# Fitting a nanobody to the helical face of a ClpS core domain

A helical surface that mixes greasy and polar side chains poses a chemical problem: a binder must cover the nonpolar parts without stranding charges and amides away from water or hydrogen-bond partners. Our target, the adaptor protein ClpS core domain-containing protein, presents such a surface.

Target sequence: MTVKVANKVETSSTVFQPKKYNVVFHNDNKTTMEFVMQLLVYIYDYDASSAYNTMMEVHERGAKIVGSYTKEIAESKQSKSVQLAINNGYPDFKVTVEES

Starting nanobody sequence: ELQLVESGGGLVQAGGSLTVSCAASGRTVSDYPMAWSRQAPGKERELVAGITLMGITHYADTVKGRFTISRDNAKNTLYLQMNSLKPEDTAMYYCAAILILVGGNFDNADYWGQGTQVTVSG

Co-folded model of the target and the binder:
């Protein structure tokens, strides 16, 4: 659509983009590398190679964004991650949801 | 969906060797902790060997030093090499994959194959 005919501004492409939220894994010295990789594969749908690389970044950098989702999905994945960690003996494993 | 199909079972003399294979489809064998379990007639299924995502292996005491678990990502296949076979090793051998490996315990597997029969005769 052209806006030139009526000298009016027509907004032809105002696109609603839902806010995205980052799920962040935080390093701690007790949660095993194997368990972090299992979370990444099982909850965040990583392949093993990507899970290894991301796990190493959590270790080396202290924290890493592991995915970006709408608020409800990010909070659901965060909650499931923490619950699995608690149930597997890692109650101090920290996962946060941060507005991007 | 992950599907697992075992093969390579058969009849072998005591003291002999055999390799059983587990072909995966739908997903990659490296994406899961995996295990071999076995069930002899009239007995409970028991863990034989397991391998973690990082490649750490575990073996039942009855097979340590004789059996080796491994995987080949290029062929998308899990293997169990069995040496120095005994009549007690006679069983149906099952390939299994675990979504979450709880405390290093391979007994809680989520995907199973149909099994391959290994029979060891004296």
């Amino acid at each position: 659509m052209t806006v030139k005919v009526a000298n009016k501004v027509e907004t032809s492409s105002t696109v609603f983009q839902p806010k995205k939220y980052n799920v962040v894994f935080h390093n701690d010295n007790k949660t095993t590398m194997e368990f972090v990789m299992q979370l990444l594969v099982y909850i965040y749908d990583y392949d093993a190679s990507s899970a290894y690389n991301t796990m190493m970044e959590v270790h080396e950098r202290g924290a890493k964004i592991v995915g970006s989702y709408t608020k409800e999905i990010a909070e659901s994945k965060q909650s499931k991650s923490v619950q699995l960690a608690i149930n597997n003996g890692y109650p101090d494993f920290k996962v946060t949801v941060e507005e991007s | 969906e992950l599907q697992l199909v075992e093969s390579g079972g058969g009849l072998v003399q005591a003291g002999g060797s055999l390799t059983v294979s587990c072909a995966a489809s739908g997903r990659t064998v490296s994406d899961y902790p995996m295990a071999w379990s076995r069930q002899a007639p009239g007995k409970e299924r028991e863990l034989v060997a397991g391998i973690t995502l990082m490649g750490i292996t575990h073996y039942a005491d009855t097979v340590k030093g004789r059996f080796t678990i491994s995987r080949d990502n290029a062929k998308n296949t899990l293997y169990l090499q069995m040496n120095s076979l005994k009549p007690e090793d006679t069983a149906m051998y099952y390939c299994a994959a675990i979504l979450i490996l709880v405390g290093g315990n391979f007994d809680n597997a989520d995907y199973w194959g149909q099994g391959t029969q290994v029979t060891v005769s004296g």

Nothing here is measured: structures and outcomes alike are computational predictions. Residues are numbered sequentially along each chain, not by an antibody scheme.

All three of the nanobody's binding loops reach the target in the starting model. In CDR1, Arg27 forms a salt bridge with target Asp45, Asp31 meets target Asp47 and Ala48, and Pro33 rests on target Gln38. In CDR2, Thr52, Leu53 and Met54 gather around target Glu34. In CDR3, Leu99, Ile100 and Leu101 together cover target Gln38 and Tyr42. Each candidate is made from, and compared with, the current lead, which is initially this design.

## Nonpolar contacts along the target helix

The first candidate carries L99M, and its predicted binding is about equal to the current lead's. Methionine lies against target Tyr42 just as leucine does, which suggests that this aromatic ring accepts either a branched or a linear nonpolar partner. Leu99 stays.

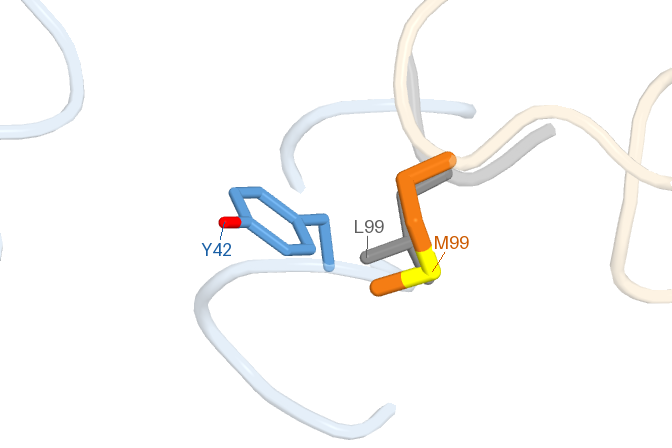
L99M beside target Tyr42, with the old side chain in gray, the new one in orange and the target residue in blue. Throughout, dashed lines are the polar contacts of just the one model drawn; the text follows the consensus of the predictions, so the two can differ.

L53Y with I100V appears to impair predicted binding severely. In the current lead, Leu53 nestles against target Glu34, Met37 and Gln38 and hydrogen-bonds to Glu34 through its backbone, while Ile100 covers target Gln38 and Tyr42. The candidate has no reliable bound arrangement. Added bulk at 53 or reduced reach at 100 could be responsible, and neither mutation is kept.

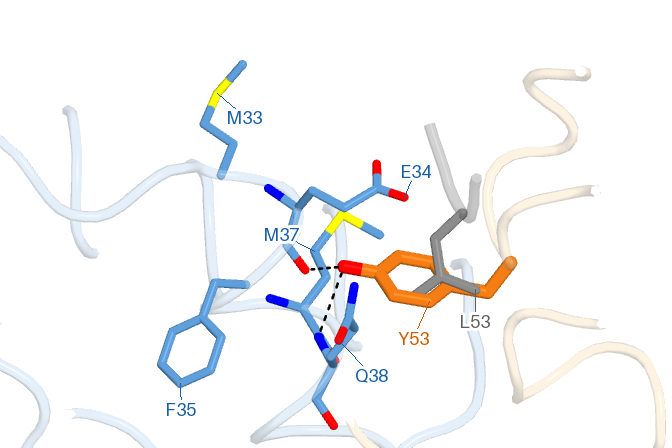
L53Y with target Met33, Glu34, Phe35, Met37 and Gln38.

M54Y is predicted to be highly detrimental to binding. Binder Met54 lies against target Met33 and Glu34 and makes a backbone hydrogen bond to the latter. With tyrosine, the nanobody's placement becomes uncertain, perhaps because a rigid ring cannot follow the surface as a flexible thioether can. Met54 stays.

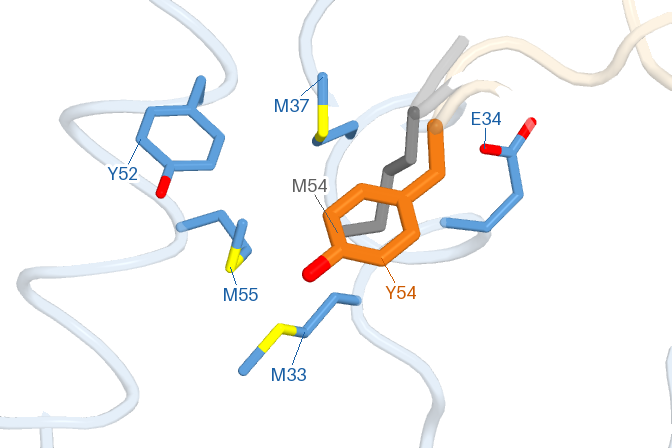
M54Y with target Met33, Glu34, Met37, Tyr52 and Met55.

With L101V, the modelled interaction gains strength, and this candidate becomes the current lead. Position 101 keeps its backbone hydrogen bond to target Gln38. The new contacts arise next door, where binder Val102 settles against target Phe35 and Asn88. Valine branches at its beta carbon, close to the backbone, so it may favor a loop shape that brings its neighbor to the surface.

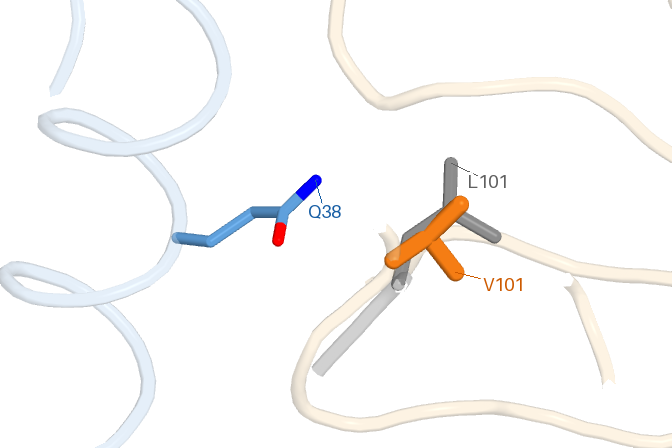
L101V beside target Gln38.

For L53R, predicted binding is far worse than the current lead's. Leucine's contacts with target Glu34, Met37 and Gln38 give way to a complex that cannot be modelled with confidence. Arginine might seem suited to a nearby glutamate, but its long, charged side chain probably fits poorly where a compact hydrocarbon sits. The mutation is dropped.

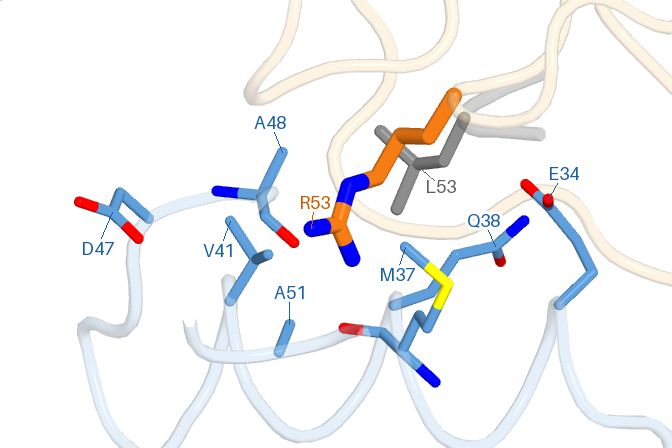
L53R laid onto the earlier design's pose, with target Glu34, Met37, Gln38, Val41, Asp47, Ala48 and Ala51.

## The CDR3 flank and the loops around Gln38 and Ala48

V102I with G103N appears to weaken predicted binding, and the pair is set aside. Binder Val102 touches target Phe35 and Asn88, whereas Ile102 retains only Asn88. Neither glycine nor asparagine at 103 makes a lasting target contact. The lost aromatic contact could explain the decline, although replacing glycine may also restrict how the loop turns.

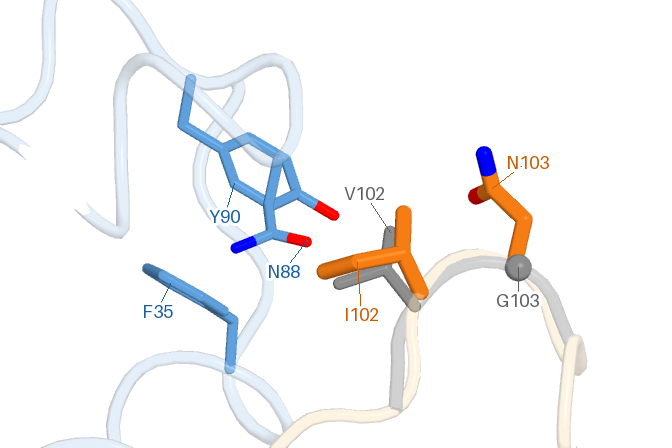
V102I and G103N with target Phe35, Asn88 and Tyr90.

P33I is expected to be strongly detrimental to binding. Isoleucine still rests on target Gln38, and binder Thr52 even gains a hydrogen bond to target Glu34, but binder Val102 loses target Phe35 and Asn88. Proline's compact, constrained ring may help seat the loops together, so that replacing it is felt across the interface. Pro33 stays.

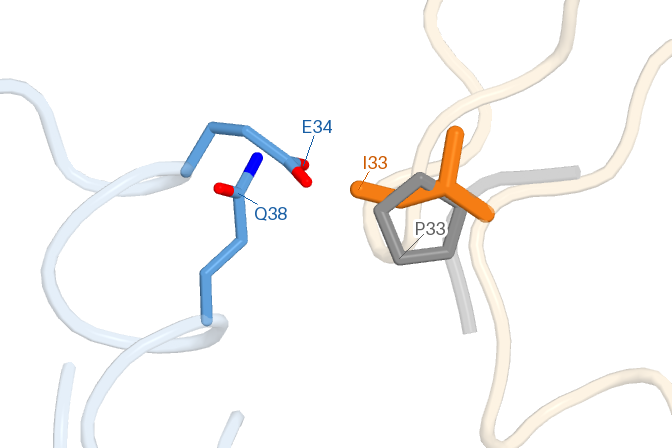
P33I with target Glu34 and Gln38.

The S30V candidate keeps roughly the predicted binding strength of the current lead. Serine and valine each only graze target Ala48, so exchanging a small polar side chain for a nonpolar one probably matters little at this edge. Ser30 is retained.

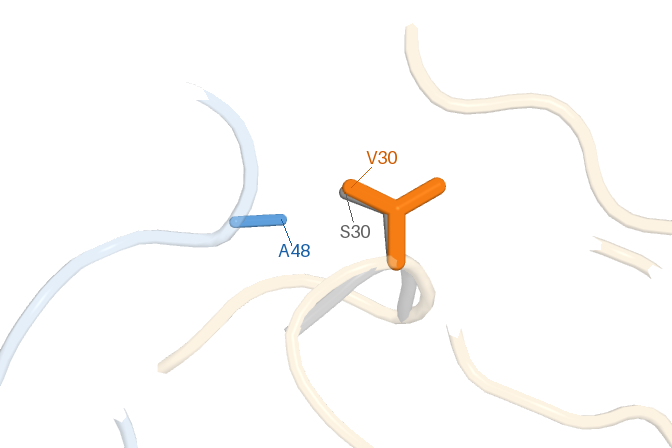
S30V beside target Ala48.

L53Y, now on its own, gives far worse predicted binding than the current lead and is dropped. Leucine's fit against target Glu34, Met37 and Gln38 is replaced by no dependable arrangement. Tyrosine is therefore damaging without I100V. Together with the arginine result, this suggests a space unsuited to larger, more polar side chains.

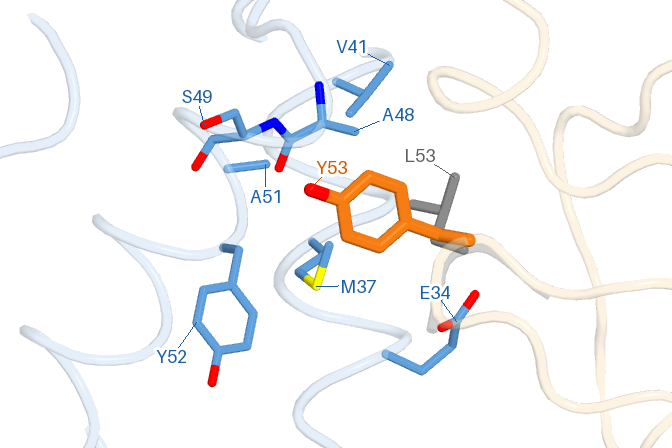
L53Y laid onto the earlier design's pose, with target Glu34, Met37, Val41, Ala48, Ser49, Ala51 and Tyr52.

## The base of CDR3 and the rim of the site

I98A appears to improve predicted binding, and the candidate becomes the current lead. Neither isoleucine nor alanine at 98 holds a steady contact with the target, yet binder Ile100 now reaches target Leu84. A plausible reading is that less bulk at the base of CDR3 lets the loop settle differently. A residue need not touch the target to influence the interface.

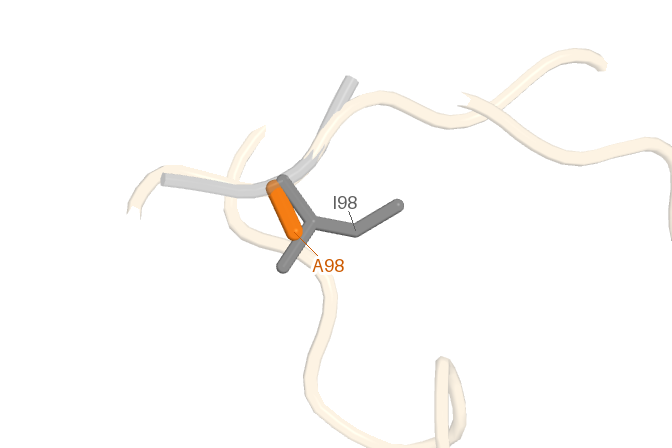
I98A, with no target residue close enough to be drawn.

R27F is predicted to be very harmful to binding. In the current lead, Arg27 no longer makes the starting salt bridge and only brushes target Val41, Asp45 and Tyr46. Even so, phenylalanine leaves the nanobody without a reliable placement. Such faint contacts do not explain so large a loss, though positive charge near an acidic loop may matter. Arg27 stays.

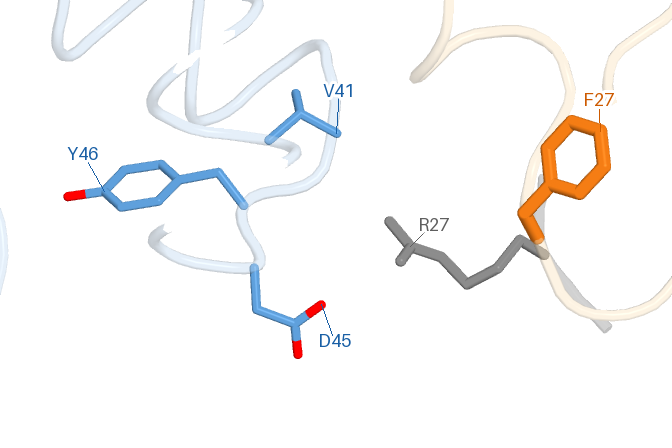
R27F laid onto the earlier design's pose, with target Val41, Asp45 and Tyr46.

With M54Y, now alongside Ala98 and Val101, the modelled interaction loses much of its strength. Binder Met54 by this stage touches target Met37 as well as Met33 and Glu34, and tyrosine again yields no trustworthy complex. The same result in two backgrounds points to a local mismatch with the ring, and methionine is retained.

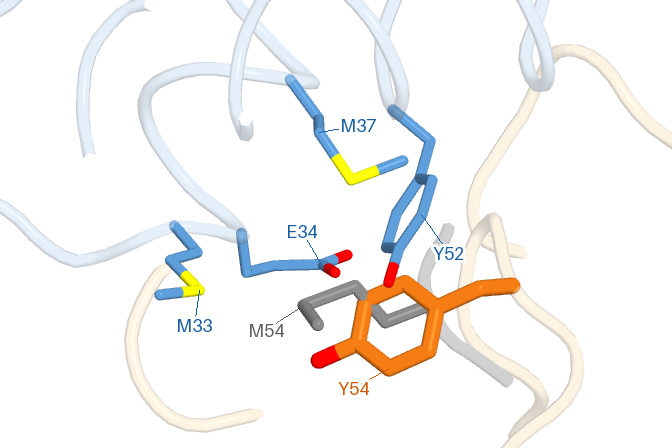
M54Y with target Met33, Glu34, Met37 and Tyr52.

For V102I alone, predicted binding is worse than the current lead's. Binder Val102 now meets target Phe35, Asn88 and Tyr90. Isoleucine keeps Phe35 and Asn88 but gives up Tyr90, and binder Ile100 parts from target Leu84. The extra carbon may nudge CDR3 out of its seat, showing how a larger nonpolar residue can yield less contact. Val102 stays.

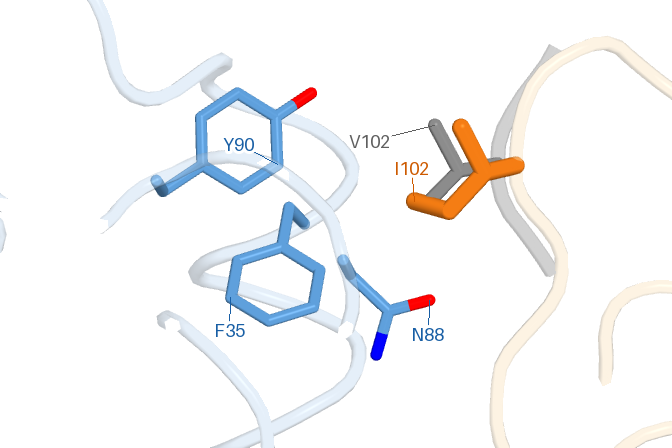
V102I with target Phe35, Asn88 and Tyr90.

## The central helix and the acidic loop

P33N with V101P appears to impair predicted binding greatly, and neither is kept. In the current lead both positions engage target Gln38, Pro33 through nonpolar contact and Val101 through a backbone hydrogen bond. The candidate's binding mode is unresolved. Proline at 101 removes the backbone NH and constrains the chain, which could disrupt that bond, but the loss of Pro33 may contribute too.

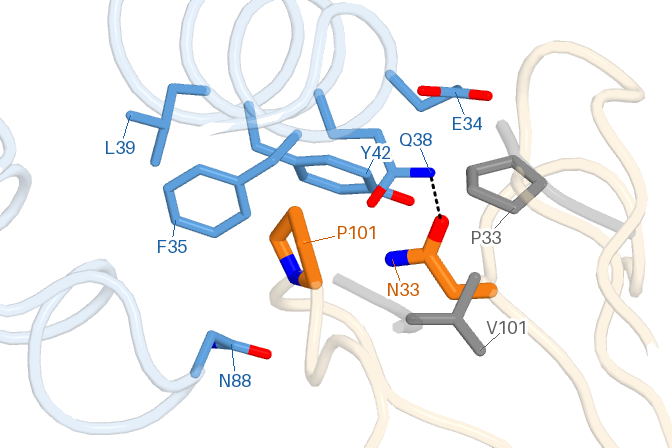
V101P and P33N with target Glu34, Phe35, Gln38, Leu39, Tyr42 and Asn88.

M54L with V102I is expected to be detrimental to binding, and both are left behind. Leu54 keeps the backbone bond to target Glu34 and the contacts with Glu34 and Met37, but trades target Met33 for Tyr52. Binder Thr52 gains a hydrogen bond to Glu34. Meanwhile, CDR3 loses target Tyr90 and Leu84, just as with V102I alone, so the decline cannot be pinned on Leu54.

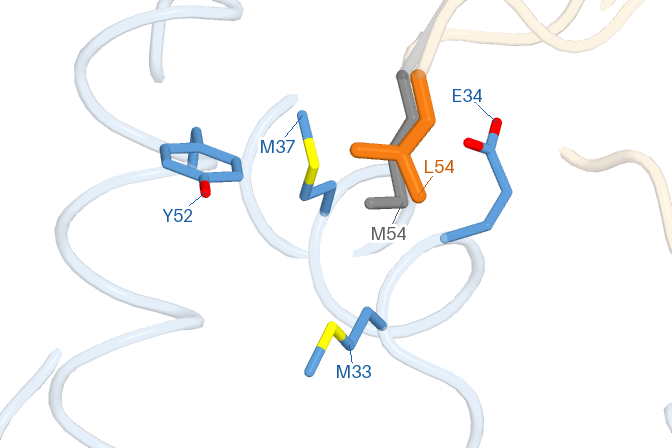
M54L with target Met33, Glu34, Met37 and Tyr52.

With R27Q and D31F, the computed interaction is far weaker, and no reliable complex emerges. In the current lead, Arg27 only skims the target, while Asp31 lies against target Asp47 and hydrogen-bonds to the backbone of target Ala48. A phenylalanine side chain cannot make that bond, and glutamine removes the charge at 27. Either could matter, and the pair is dropped.

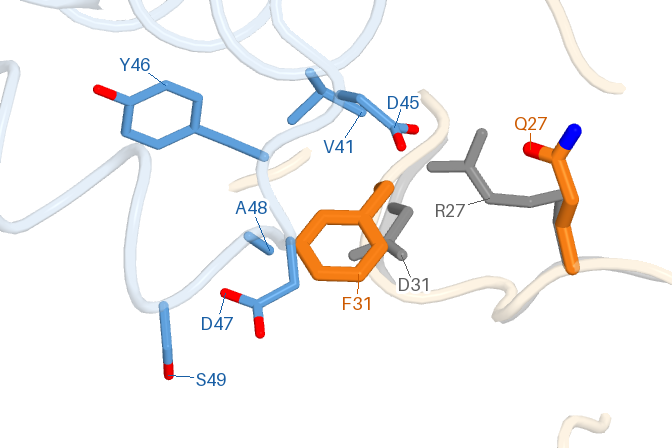
D31F and R27Q laid onto the earlier design's pose, with target Val41, Asp45, Tyr46, Asp47, Ala48 and Ser49.

## Around target Gln38 and Tyr42

For V29I with P33N, predicted binding is worse than the current lead's. Position 29 has no persistent target contact in either form. Asn33 hydrogen-bonds to target Gln38, where proline simply rests against it, and binder Thr52 gains a bond to target Glu34. However, binder Asp31 loses target Asp47, and binder Leu53 loses both its packing and its backbone bond with Glu34. The new polar contacts seem not to repay those losses, and neither mutation is kept.

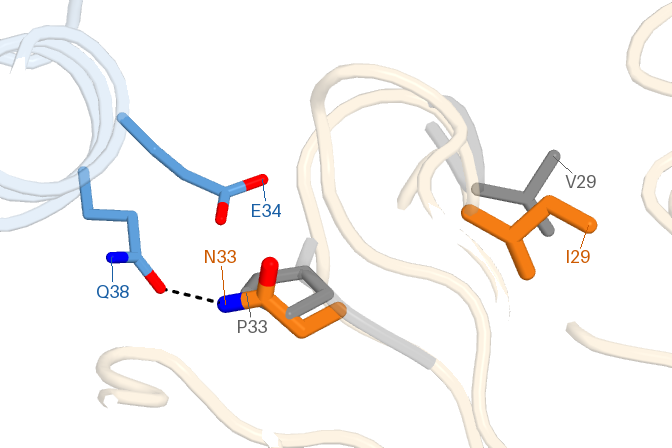
P33N and V29I with target Glu34 and Gln38.

L99H with V101T appears to improve predicted binding, and both enter the current lead. His99 lies against target Tyr42, as leucine does. Thr101 preserves the backbone hydrogen bond to target Gln38 and adds a side-chain bond to the same residue. Threonine offers valine's branched shape with a hydroxyl suited to an amide partner, a plausible source of the gain, although neither mutation is tested alone.

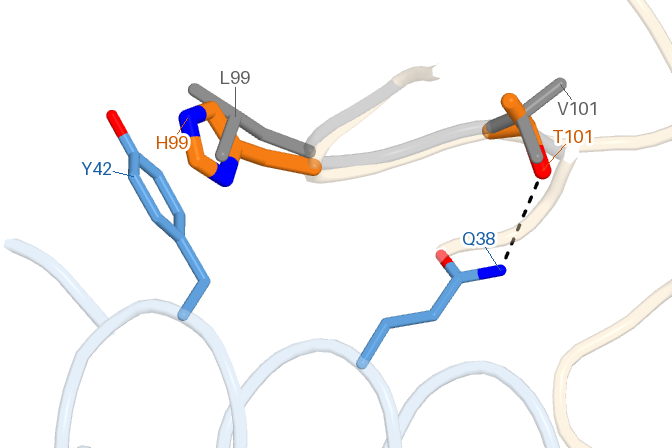
L99H and V101T with target Gln38 and Tyr42.

I100Y is predicted to be severely detrimental to binding. In the current lead, Ile100 sits among target Phe35, Gln38 and Tyr42, on successive turns of the helix. With tyrosine, the nanobody cannot be placed with confidence. Aromatic neighbors do not guarantee room for another ring, and this one is probably too large. Ile100 stays.

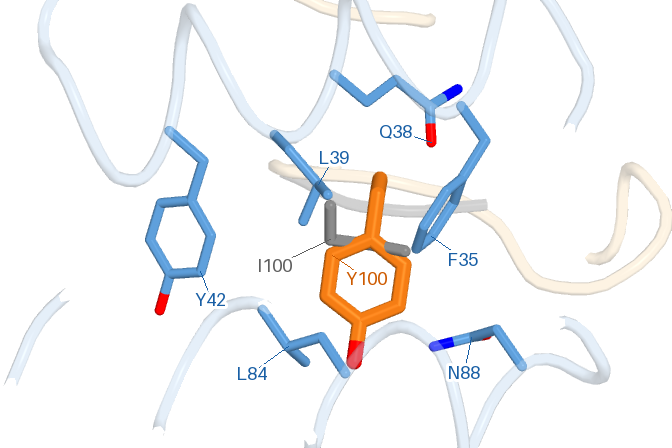
I100Y laid onto the earlier design's pose, with target Phe35, Gln38, Leu39, Tyr42, Leu84 and Asn88.

## The whole interface

The best design in the series carries I98A, L99H and L101T, the last by way of valine. Its predicted binding is far better than the starting design's, and its interface is modelled with confidence.

Final nanobody sequence: ELQLVESGGGLVQAGGSLTVSCAASGRTVSDYPMAWSRQAPGKERELVAGITLMGITHYADTVKGRFTISRDNAKNTLYLQMNSLKPEDTAMYYCAAAHITVGGNFDNADYWGQGTQVTVSG

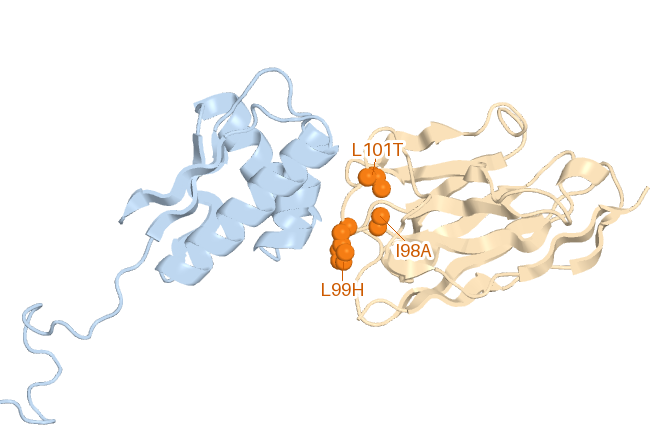
The whole final complex, with the target in pale blue, the binder in pale orange and the side chains that differ from the start as orange spheres.

The predictions favor a binder that covers the target helix from Met33 to Tyr42 with modestly sized, mostly nonpolar side chains. Binder Leu53 and Met54 cover target Glu34 and Met37, Pro33 rests on target Gln38, and Ile100 spans target Phe35, Gln38 and Tyr42. At binder position 102, valine is favored over isoleucine and finishes against target Asn88 and Tyr90. Position 99 seems more permissive, since leucine, methionine and histidine all maintain contact with target Tyr42.

Polar groups are favored where they leave this fit intact. Binder Asp31 bonds to the backbone of target Ala48, the backbone of CDR2 bonds to target Glu34, and Thr101 engages target Gln38 through both backbone and side chain. A small, beta-branched residue at 101 and alanine at 98 seem to help position CDR3.

The predictions argue against tyrosine at binder positions 53, 54 and 100, arginine at 53, and replacing Pro33 or Arg27. Proline at 101 and phenylalanine at 31 are also suspect, though each appears only in a pair. Above all, they disfavor extra bulk or new hydrogen bonds that come at the cost of existing packing.